# Antibody Fv variants against a Paenibacillus HTH LytTR-type domain-containing protein

Target, an HTH LytTR-type domain-containing protein from Paenibacillus: MDIPVVDLKTGTPKVIQSKHVIFFESKEGDTIIHTRTAEYRPAYALRDFAPILLPEGFETLEKSNLTNMTEVMDYDSSSKKAFFDKSRKGKHVNVSRRNKEKLEGI

Starting Fv, with VH and VL each numbered sequentially: VH: EVQLVQSGAEVKKPGESLKISCKGSGYTFTDYNIGWVRQMPGKGLEWMGIIDPGDSETRYSPSFQGQVTISADKSITTAYLQWSSLKASDTAMYYCARLANDLSFAYWGQGTLVTVSS VL: DIVMTQTPLSSPVTLGQPASISCRSSQSLLSVIGINFLSWLQQRPGQPPRLLIYDASKRHSGVPDRFSGSGAGTDFTLKISRVEAEDVGVYYCMQSLQGTYTFGGGTKVEIK

Computed backbone of the complex, before any changes:
Amino acid sequence: MDIPVVDLKTGTPKVIQSKHVIFFESKEGDTIIHTRTAEYRPAYALRDFAPILLPEGFETLEKSNLTNMTEVMDYDSSSKKAFFDKSRKGKHVNVSRRNKEKLEGI
Amino acid sequence: EVQLVQSGAEVKKPGESLKISCKGSGYTFTDYNIGWVRQMPGKGLEWMGIIDPGDSETRYSPSFQGQVTISADKSITTAYLQWSSLKASDTAMYYCARLANDLSFAYWGQGTLVTVSS
Amino acid sequence: DIVMTQTPLSSPVTLGQPASISCRSSQSLLSVIGINFLSWLQQRPGQPPRLLIYDASKRHSGVPDRFSGSGAGTDFTLKISRVEAEDVGVYYCMQSLQGTYTFGGGTKVEIK
């Protein structure tokens, strides 16, 4: 789906596609949208988008995030972090104990 | 909690250099842009420029391009505003401000008064 | 360059009465995604500015609901439904289109 956003680095309004989103997080009480290369704020409240995103393969891995499971590339069980690259140097999300089974096969 | 703490007031003469600071705490310093705002005595607010402390990319208001240098040192979570040669017209209050996620200036330093006189 | 014009320059108001401040931009602040890139700031005497309103109409966290923003495109209004003594100060609109910033000239609110 198309998501209207504002780029947090540049202030530029744009439309991104949900398939390029790697995760959503809560930061300072606001929703932040991550792609591999950029961070965005949504134009509208995300509670209106969340029900639409779950069928696209998004899952909660910890209460403060909504993660695109099709974009997860690696899981480090010792740090309990899911990564969107193989290097473990890039963006990541925390994985709660109750959600670790969602990472099986990765 | 997010805090921006600025360096103390400065009294300078024309032609002198100056570097004032803005130390951020209570958040991840490289996640948010910091802007500088001038307020001349009895006047309104003027945006001077903004820095992304993650990569030091800066943008300046056209009125201040070439007049000041904005920089950051992420190792000590500090942004800077500096002049190579002060003028009497640089006498003003200078604020640093951090962007919030709504891309507005939600967090402000206490201000640094700079006085430039003979 | 976007020019921001505020009216009035000064707004003396009886305590408990409403105040209304206008801001006009030389260009539309309505983005292609439907957001108006307009904020309102309050500066109390001797204090740094404080964010009140972003996206033309959204209150920042901790801002009392007597402050409201409205408008779109080039014309915007800040309203204070009942002015309190602590509301004395100068109010600025600010545009933030495409990561550049311009303040209006300010409107002084004072108790008469």
């Amino acid at each position: 789906m198309d998501i209207p956003v504002v780029d947090l680095k540049t202030g530029t309004p744009k439309v991104i596609q949900s398939k390029h989103v790697i995760f959503f997080e809560s930061k300072e009480g606001d929703t932040i949208i991550h792609t591999r290369t950029a961070e965005y704020r949504p134009a509208y409240a995300l509670r209106d988008f969340a029900p639409i995103l779950l069928p696209e393969g998004f899952e909660t891995l910890e209460k403060s995030n909504l993660t695109n499971m099709t974009e997860v590339m690696d899981y480090d069980s010792s740090s309990k972090k899911a990564f969107f690259d193989k290097s473990r140097k890039g963006k990541h999300v925390n994985v709660s104990r109750r959600n670790k089974e969602k990472l099986e096969g990765i | 909690e997010v805090q921006l703490v600025q360096s103390g007031a400065e009294v300078k003469k024309p032609g002198e250099s100056l570097k004032i600071s803005c130390k951020g705490s209570g958040y991840t310093f490289t996640d948010y842009n910091i802007g500088w705002v001038r307020q001349m005595p009895g006047k309104g607010l003027e945006w001077m420029g903004i820095i992304d402390p993650g990569d030091s990319e800066t943008r300046y208001s056209p009125s201040f391009q070439g007049q000041v240098t904005i920089s950051a040192d992420k190792s000590i979570t500090t942004a800077y505003l500096q002049w190579s040669s002060l003028k009497a017209s640089d006498t003003a209050m200078y604020y640093c401000a951090r962007l919030a996620n709504d891309l507005s200036f939600a967090y402000w330093g206490q201000g640094t008064l700079v006085t430039v006189s003979s | 360059d976007i020019v921001m014009t505020q009216t009035p320059l000064s707004s003396p108001v009886t305590l408990g009465q409403p105040a209304s401040i206008s801001c006009r931009s030389s260009q539309s602040l309505l983005s292609v995604i439907g957001i108006n890139f307009l904020s309102w700031l309050q500066q109390r005497p001797g204090q740094p500015p404080r964010l009140l309103i972003y996206d033309a109409s959204k209150r920042h966290s901790g801002v009392p609901d007597r402050f409201s923003g409205s408008g779109a495109g080039t014309d915007f209004t800040l309203k204070i439904s009942r002015v309190e003594a602590e509301d004395v100060g100068v109010y600025y609109c600010m545009q933030s289109l495409q990561g550049t910033y311009t303040f209006g000239g300010g409107t002084k609110v004072e108790i008469k």

All structures and binding effects described here were computed, and none was measured in a laboratory.

## The CDR-L1 and CDR-H3 surface

The first variant combined VH R59H + VL F37N + VL G99Y. VH R59 had hydrogen-bonded to the backbone of target K9, VL F37 had rested against target V6 and P13, and VL G99 had grazed target T10 and G11. The prediction was a large regression from the starting design, which remained the incumbent. No reliable complex emerged. Losing a hydrogen bond and nonpolar packing together was a plausible cause, although the changes could not be separated.

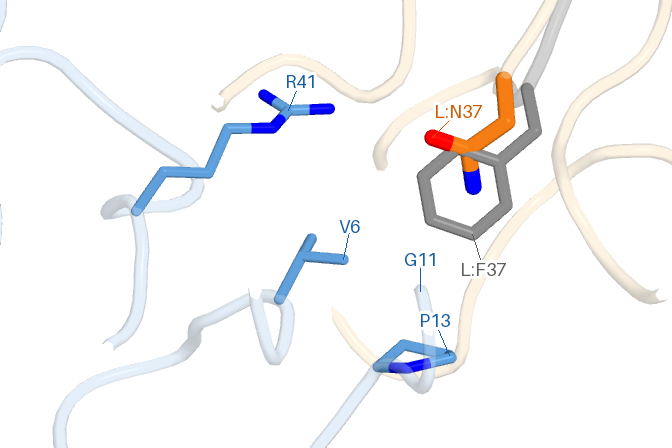
VL F37N overlaid on the earlier design's pose near target V6, G11, P13 and R41, with the old side chain gray, the new one orange and target residues blue. Each close-up shows one of several predicted models, with close polar atoms joined by dashes; the text counts only contacts that most of the models share.

VL F37M alone replaced the ring lying against target V6 and P13. This variant's predicted affinity was roughly maintained, and the incumbent was kept. Methionine still packed against target V6 but no longer against P13. At target A43, a backbone hydrogen bond from VL K58 appeared and packing by VL I35 was lost. A flexible nonpolar side chain could apparently stand in for the ring.

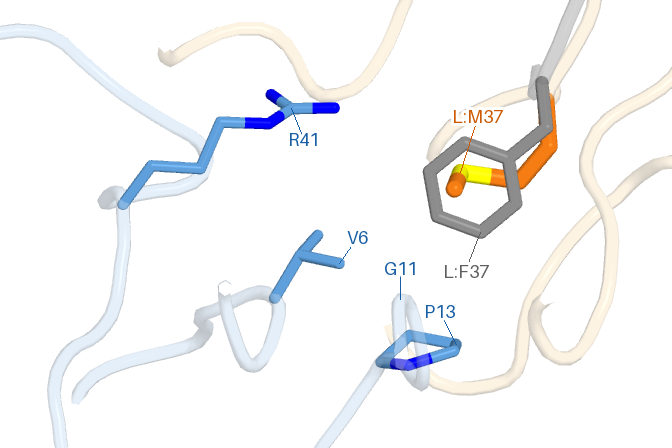
VL F37M beside target V6, G11, P13 and R41.

VH R98N + N101D + L103T altered CDR-H3. VH R98 had formed a salt bridge with target E28, and VH L103 had packed against target V6 and L8. VH N101 had hydrogen-bonded to target D30 and the K27 backbone while contacting target I32. Predicted affinity fell sharply relative to the incumbent, and the binding geometry was left unresolved. Removing a positive charge and adding a negative one probably suited the acidic target E28 and D30 poorly.

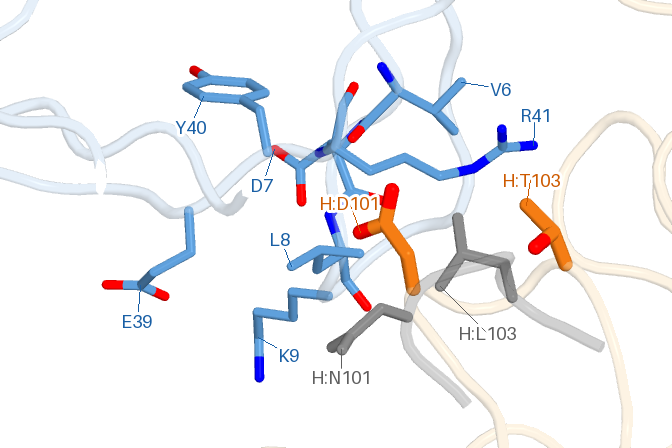
VH N101D + L103T overlaid on the earlier design's pose, with target residues including V6, L8 and R41.

In VH D102T + VL V32I + VL S96N, only VH D102 had held a steady contact, a hydrogen bond from its backbone to target R41. The variant was a predicted improvement and became the incumbent. VL I32 now packed against target P13, whereas VL N96 made no lasting contact, VH T102 only brushed target R41, and VL I33 lost its packing on target K14. The extra nonpolar reach of isoleucine may have helped, but no change was tested alone.

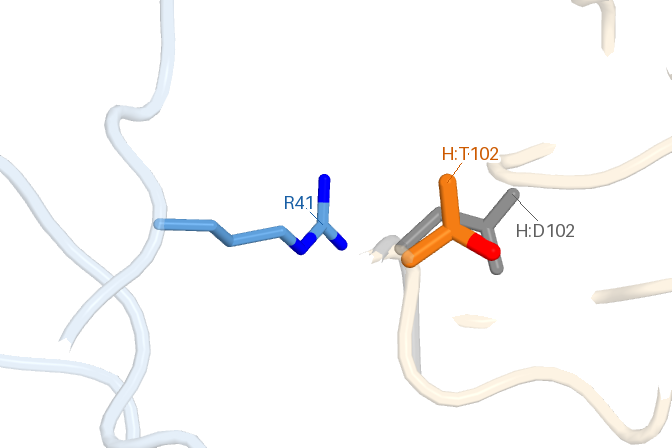
VH D102T beside target R41.

## CDR-H2 and the contacts around target V6

VH G54S added a small side chain at a position with no steady target contact. Computed affinity was about the same, so the change was not adopted. Serine likewise stayed clear of the target. VH T102 gained a backbone hydrogen bond to target R41 and VL I33 returned to target K14, without evident benefit.

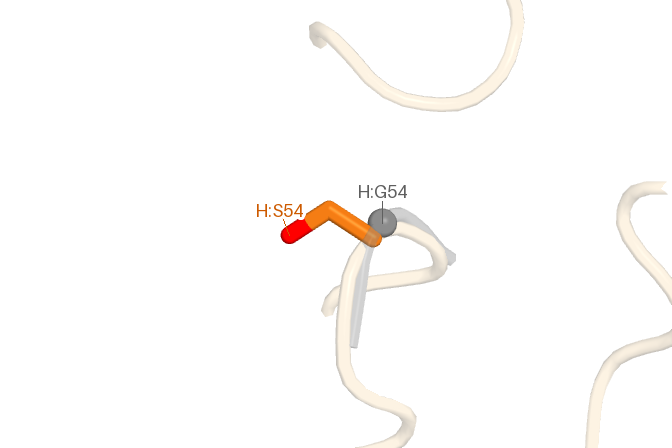
VH G54S, with no target residue near enough to be drawn.

VH Y32L + VH L103F + VL F37Y changed residues that had packed, respectively, against target K27 and E28, V6 and L8, and V6 and P13. Modelled affinity fell far below the incumbent's, and the Fv could not be placed with confidence. Enlarging both side chains near target V6 may have crowded that patch, though loss of the VH Y32 ring could also have contributed.

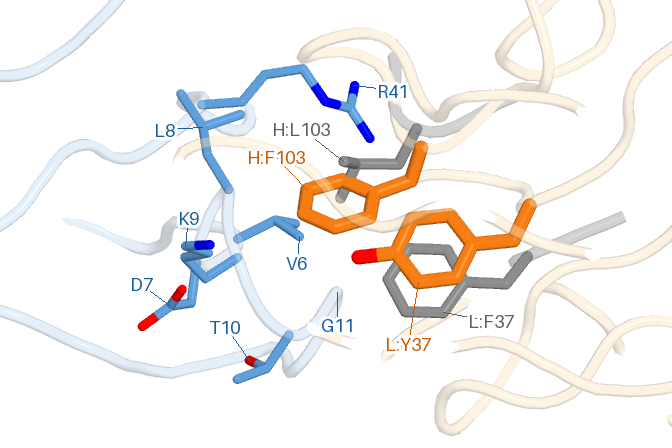
VH L103F + VL F37Y, with target V6 through G11 and R41.

VH D52E + VH T102L + VL F37L involved a salt bridge to target K9, a glancing contact with target R41, and packing against target V6 and P13, in that order. A large regression was predicted, with no dependable binding mode. Glutamate kept the charge and VL L37 stayed nonpolar, so length and shape may have mattered, as may the bulkier residue at VH 102.

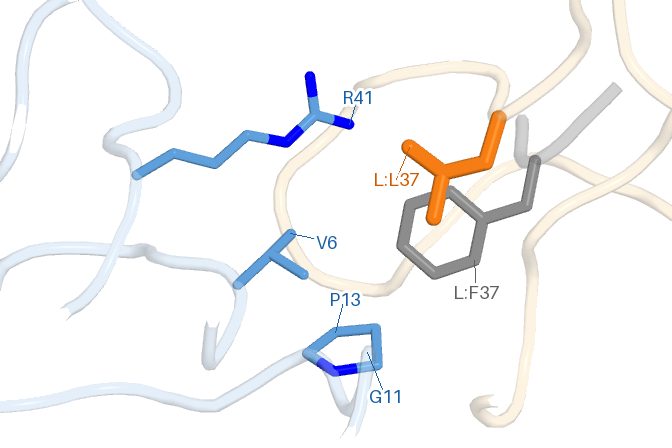
VL F37L beside target V6, G11, P13 and R41.

VH D52E + VL I33L + VL F37I again altered the partner of target K9 and the ring against target V6 and P13, along with the isoleucine touching target P4, V5 and P13. The variant's predicted affinity decreased greatly, and its contacts could not be assigned. Each change conserved chemical class, which suggested that at least one site was sensitive to side-chain length or branching.

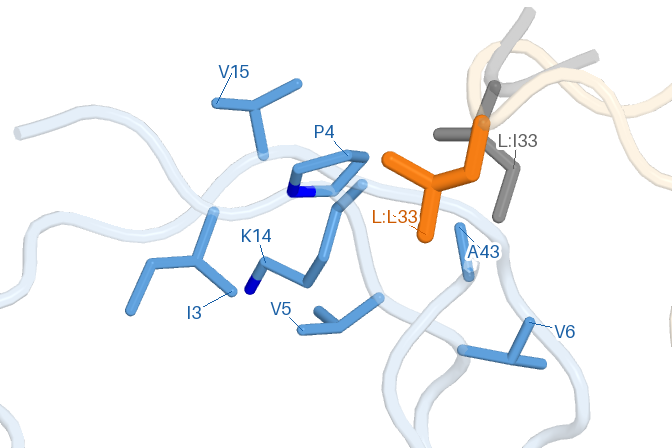
VL I33L overlaid on the earlier design's pose, with target residues including P4, V5, V6 and A43.

## The target K27–D30 region and the surrounding CDRs

VH N101D alone put a charge on the residue that had hydrogen-bonded to target D30 and the K27 backbone. Relative to the incumbent, expected affinity fell steeply, and no credible complex was obtained. Aspartate is close to asparagine in size but lacks its amide donor, so lost hydrogen bonding and repulsion from target D30 were the likely causes. This change could have sufficed to explain the earlier CDR-H3 triple variant.

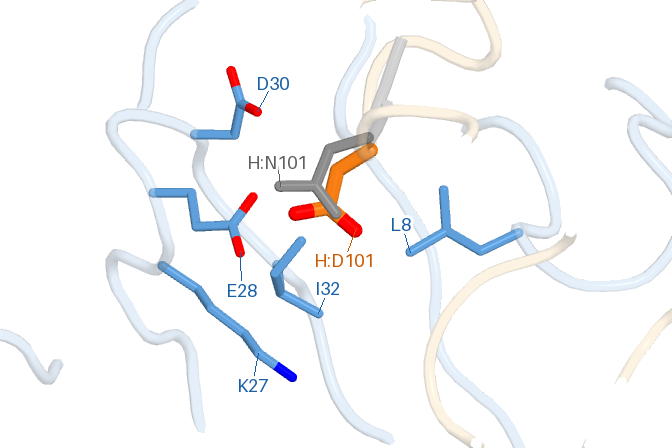
VH N101D among target L8, K27, E28, D30 and I32.

VH G54S + VL H60A + VL Q98D changed peripheral residues. The first two had no steady contact, and VL Q98 had skimmed target T10, G11 and P13. The result was a predicted improvement, and all three changes were carried forward. VH S54 lightly touched target K9, and VL D98 added a faint contact with target T12. The VH T102 backbone bonded to target R41, VL I33 reached target V6, and VL F37 lost its packing on target P13. Because VH G54S alone had been neutral, the gain probably required at least one VL change, but the contacts gave no clear mechanism.

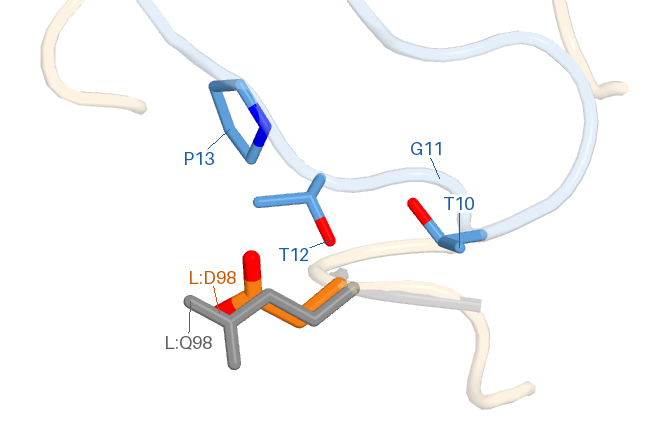
VL Q98D beside target T10, G11, T12 and P13.

In VH P53E + VH L103S + VL S31W, the original proline had grazed target K9, the leucine had lain against target V6 and L8, and the serine against target P13. Computed affinity decreased greatly, with no trustworthy placement of the Fv. Serine at VH 103 would have given up nonpolar packing, while tryptophan may have been too large and removing proline may have loosened CDR-H2.

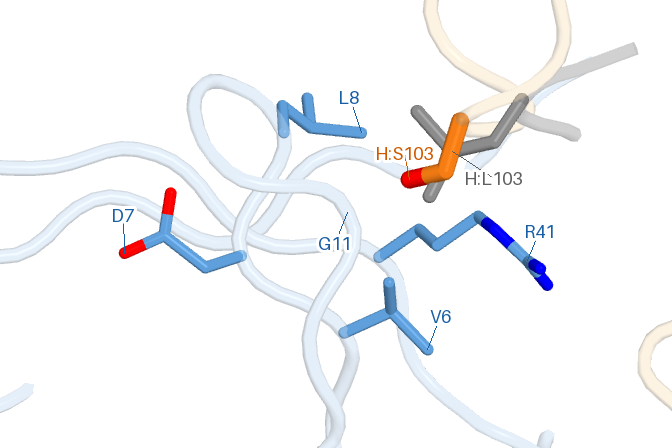
VH L103S beside target V6, D7, L8, G11 and R41.

VH D31I replaced the aspartate that had formed a salt bridge with target K27. For this variant, predicted affinity fell far below the incumbent's. No bound arrangement was well supported. Isoleucine cannot pair with a lysine's charge, and as the only change it pointed to this salt bridge as an important anchor.

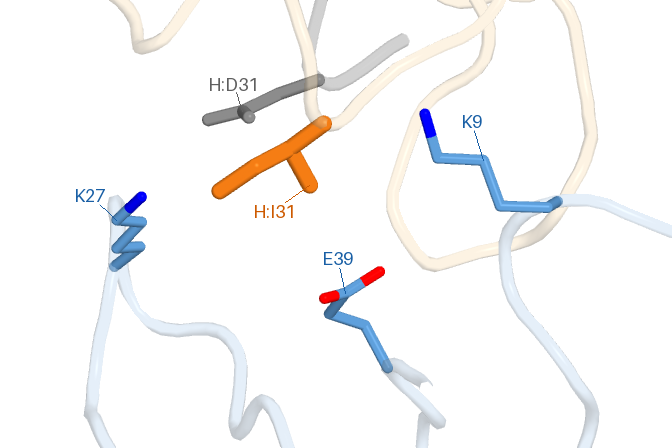
VH D31I with target K9, K27 and E39.

VH Y32H + N101F + L103G replaced the tyrosine against target K27 and E28, the asparagine bonded to target K27 and D30, and the leucine against target V6 and L8. The prediction was a large regression, and the complex could not be modelled reliably. Phenylalanine offered no side-chain hydrogen bonds and glycine no side chain to pack, so either loss could have been responsible.

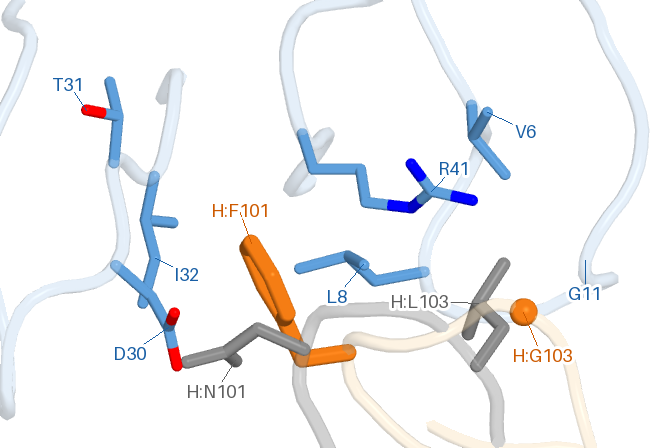
VH N101F + L103G, with target residues including V6, L8, D30 and I32.

## CDR-H1 and the tip of CDR-L1

VH Y32N + VH R98N + VL I32V replaced the ring against target K27 and E28, the salt-bridge partner of target E28, and the isoleucine against target P13. The variant's predicted affinity decreased, and the incumbent stood. Neither asparagine held a steady contact, and valine only just reached target P13. VH N101 lost its bond to the target K27 backbone but gained packing on target L8. At target K9, salt bridges from VH D55 and E57 appeared, while the VH T30 backbone bond and VH D52 packing disappeared. These gains apparently did not make up for the shortened side chains.

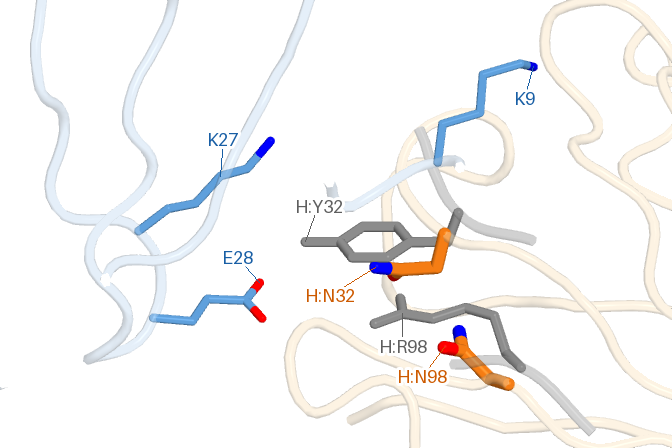
VH Y32N + R98N with target K9, K27 and E28.

VL G34N changed a CDR-L1 glycine that had no stable target contact. Predicted affinity rose relative to the incumbent, and the change was kept. The asparagine made no steady contact either, but its neighbours shifted: VL I32 took over target P4 from VL I33, which gained packing against target R41 and P42. The benefit was probably indirect, arising from the loop's conformation.

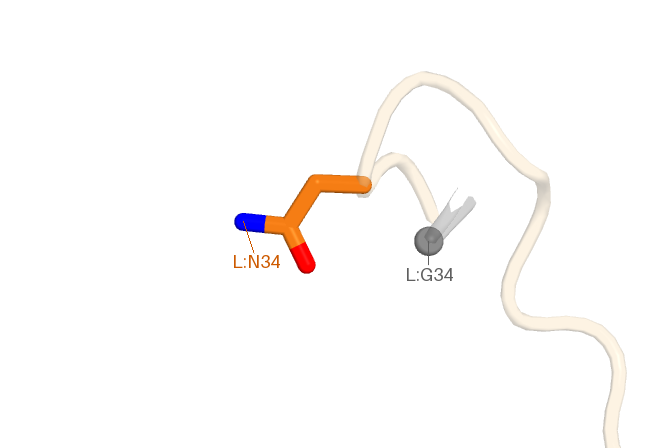
VL G34N, with no target residue near enough to be drawn.

## The whole interface

The best design carried VH G54S + D102T and VL V32I + G34N + H60A + S96N + Q98D. It was predicted to bind far better than the starting Fv, with a confidently modelled interface.

Final sequence: VH: EVQLVQSGAEVKKPGESLKISCKGSGYTFTDYNIGWVRQMPGKGLEWMGIIDPSDSETRYSPSFQGQVTISADKSITTAYLQWSSLKASDTAMYYCARLANTLSFAYWGQGTLVTVSS VL: DIVMTQTPLSSPVTLGQPASISCRSSQSLLSIININFLSWLQQRPGQPPRLLIYDASKRASGVPDRFSGSGAGTDFTLKISRVEAEDVGVYYCMQNLDGTYTFGGGTKVEIK

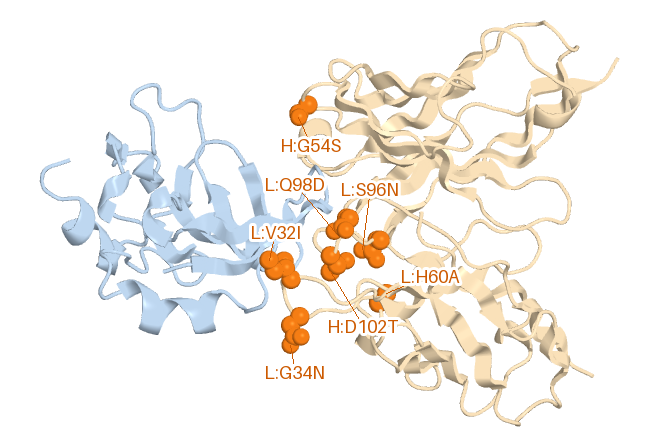
The final complex, with the target pale blue, the binder pale orange and side chains that differ from the start as orange spheres.

The predictions most clearly favored aspartate at VH 31, facing target K27, and a neutral, hydrogen-bonding amide at VH 101, beside target D30 and the K27 backbone. The favored design also kept VH Y32 and R98 against target E28, VH D52 paired with target K9, and VH N33 and R59 bonded to that lysine's backbone. VL D55 and the VH T102 backbone engaged target R41. The individual value of these further contacts was not established.

Along target P4, V5, V6, L8 and P13, the predictions favored closely fitting nonpolar side chains: leucine at VH 103, isoleucine at VL 32 and 33, and phenylalanine at VL 37, where methionine was tolerated. Asparagine was preferred to glycine at the adjacent VL 34. They argued against an acid at VH 101, loss of the acid at VH 31, and combined changes that resized or reshaped the residues around target V6. Predicted gains came from adjusting the rim while leaving the central side chains in place.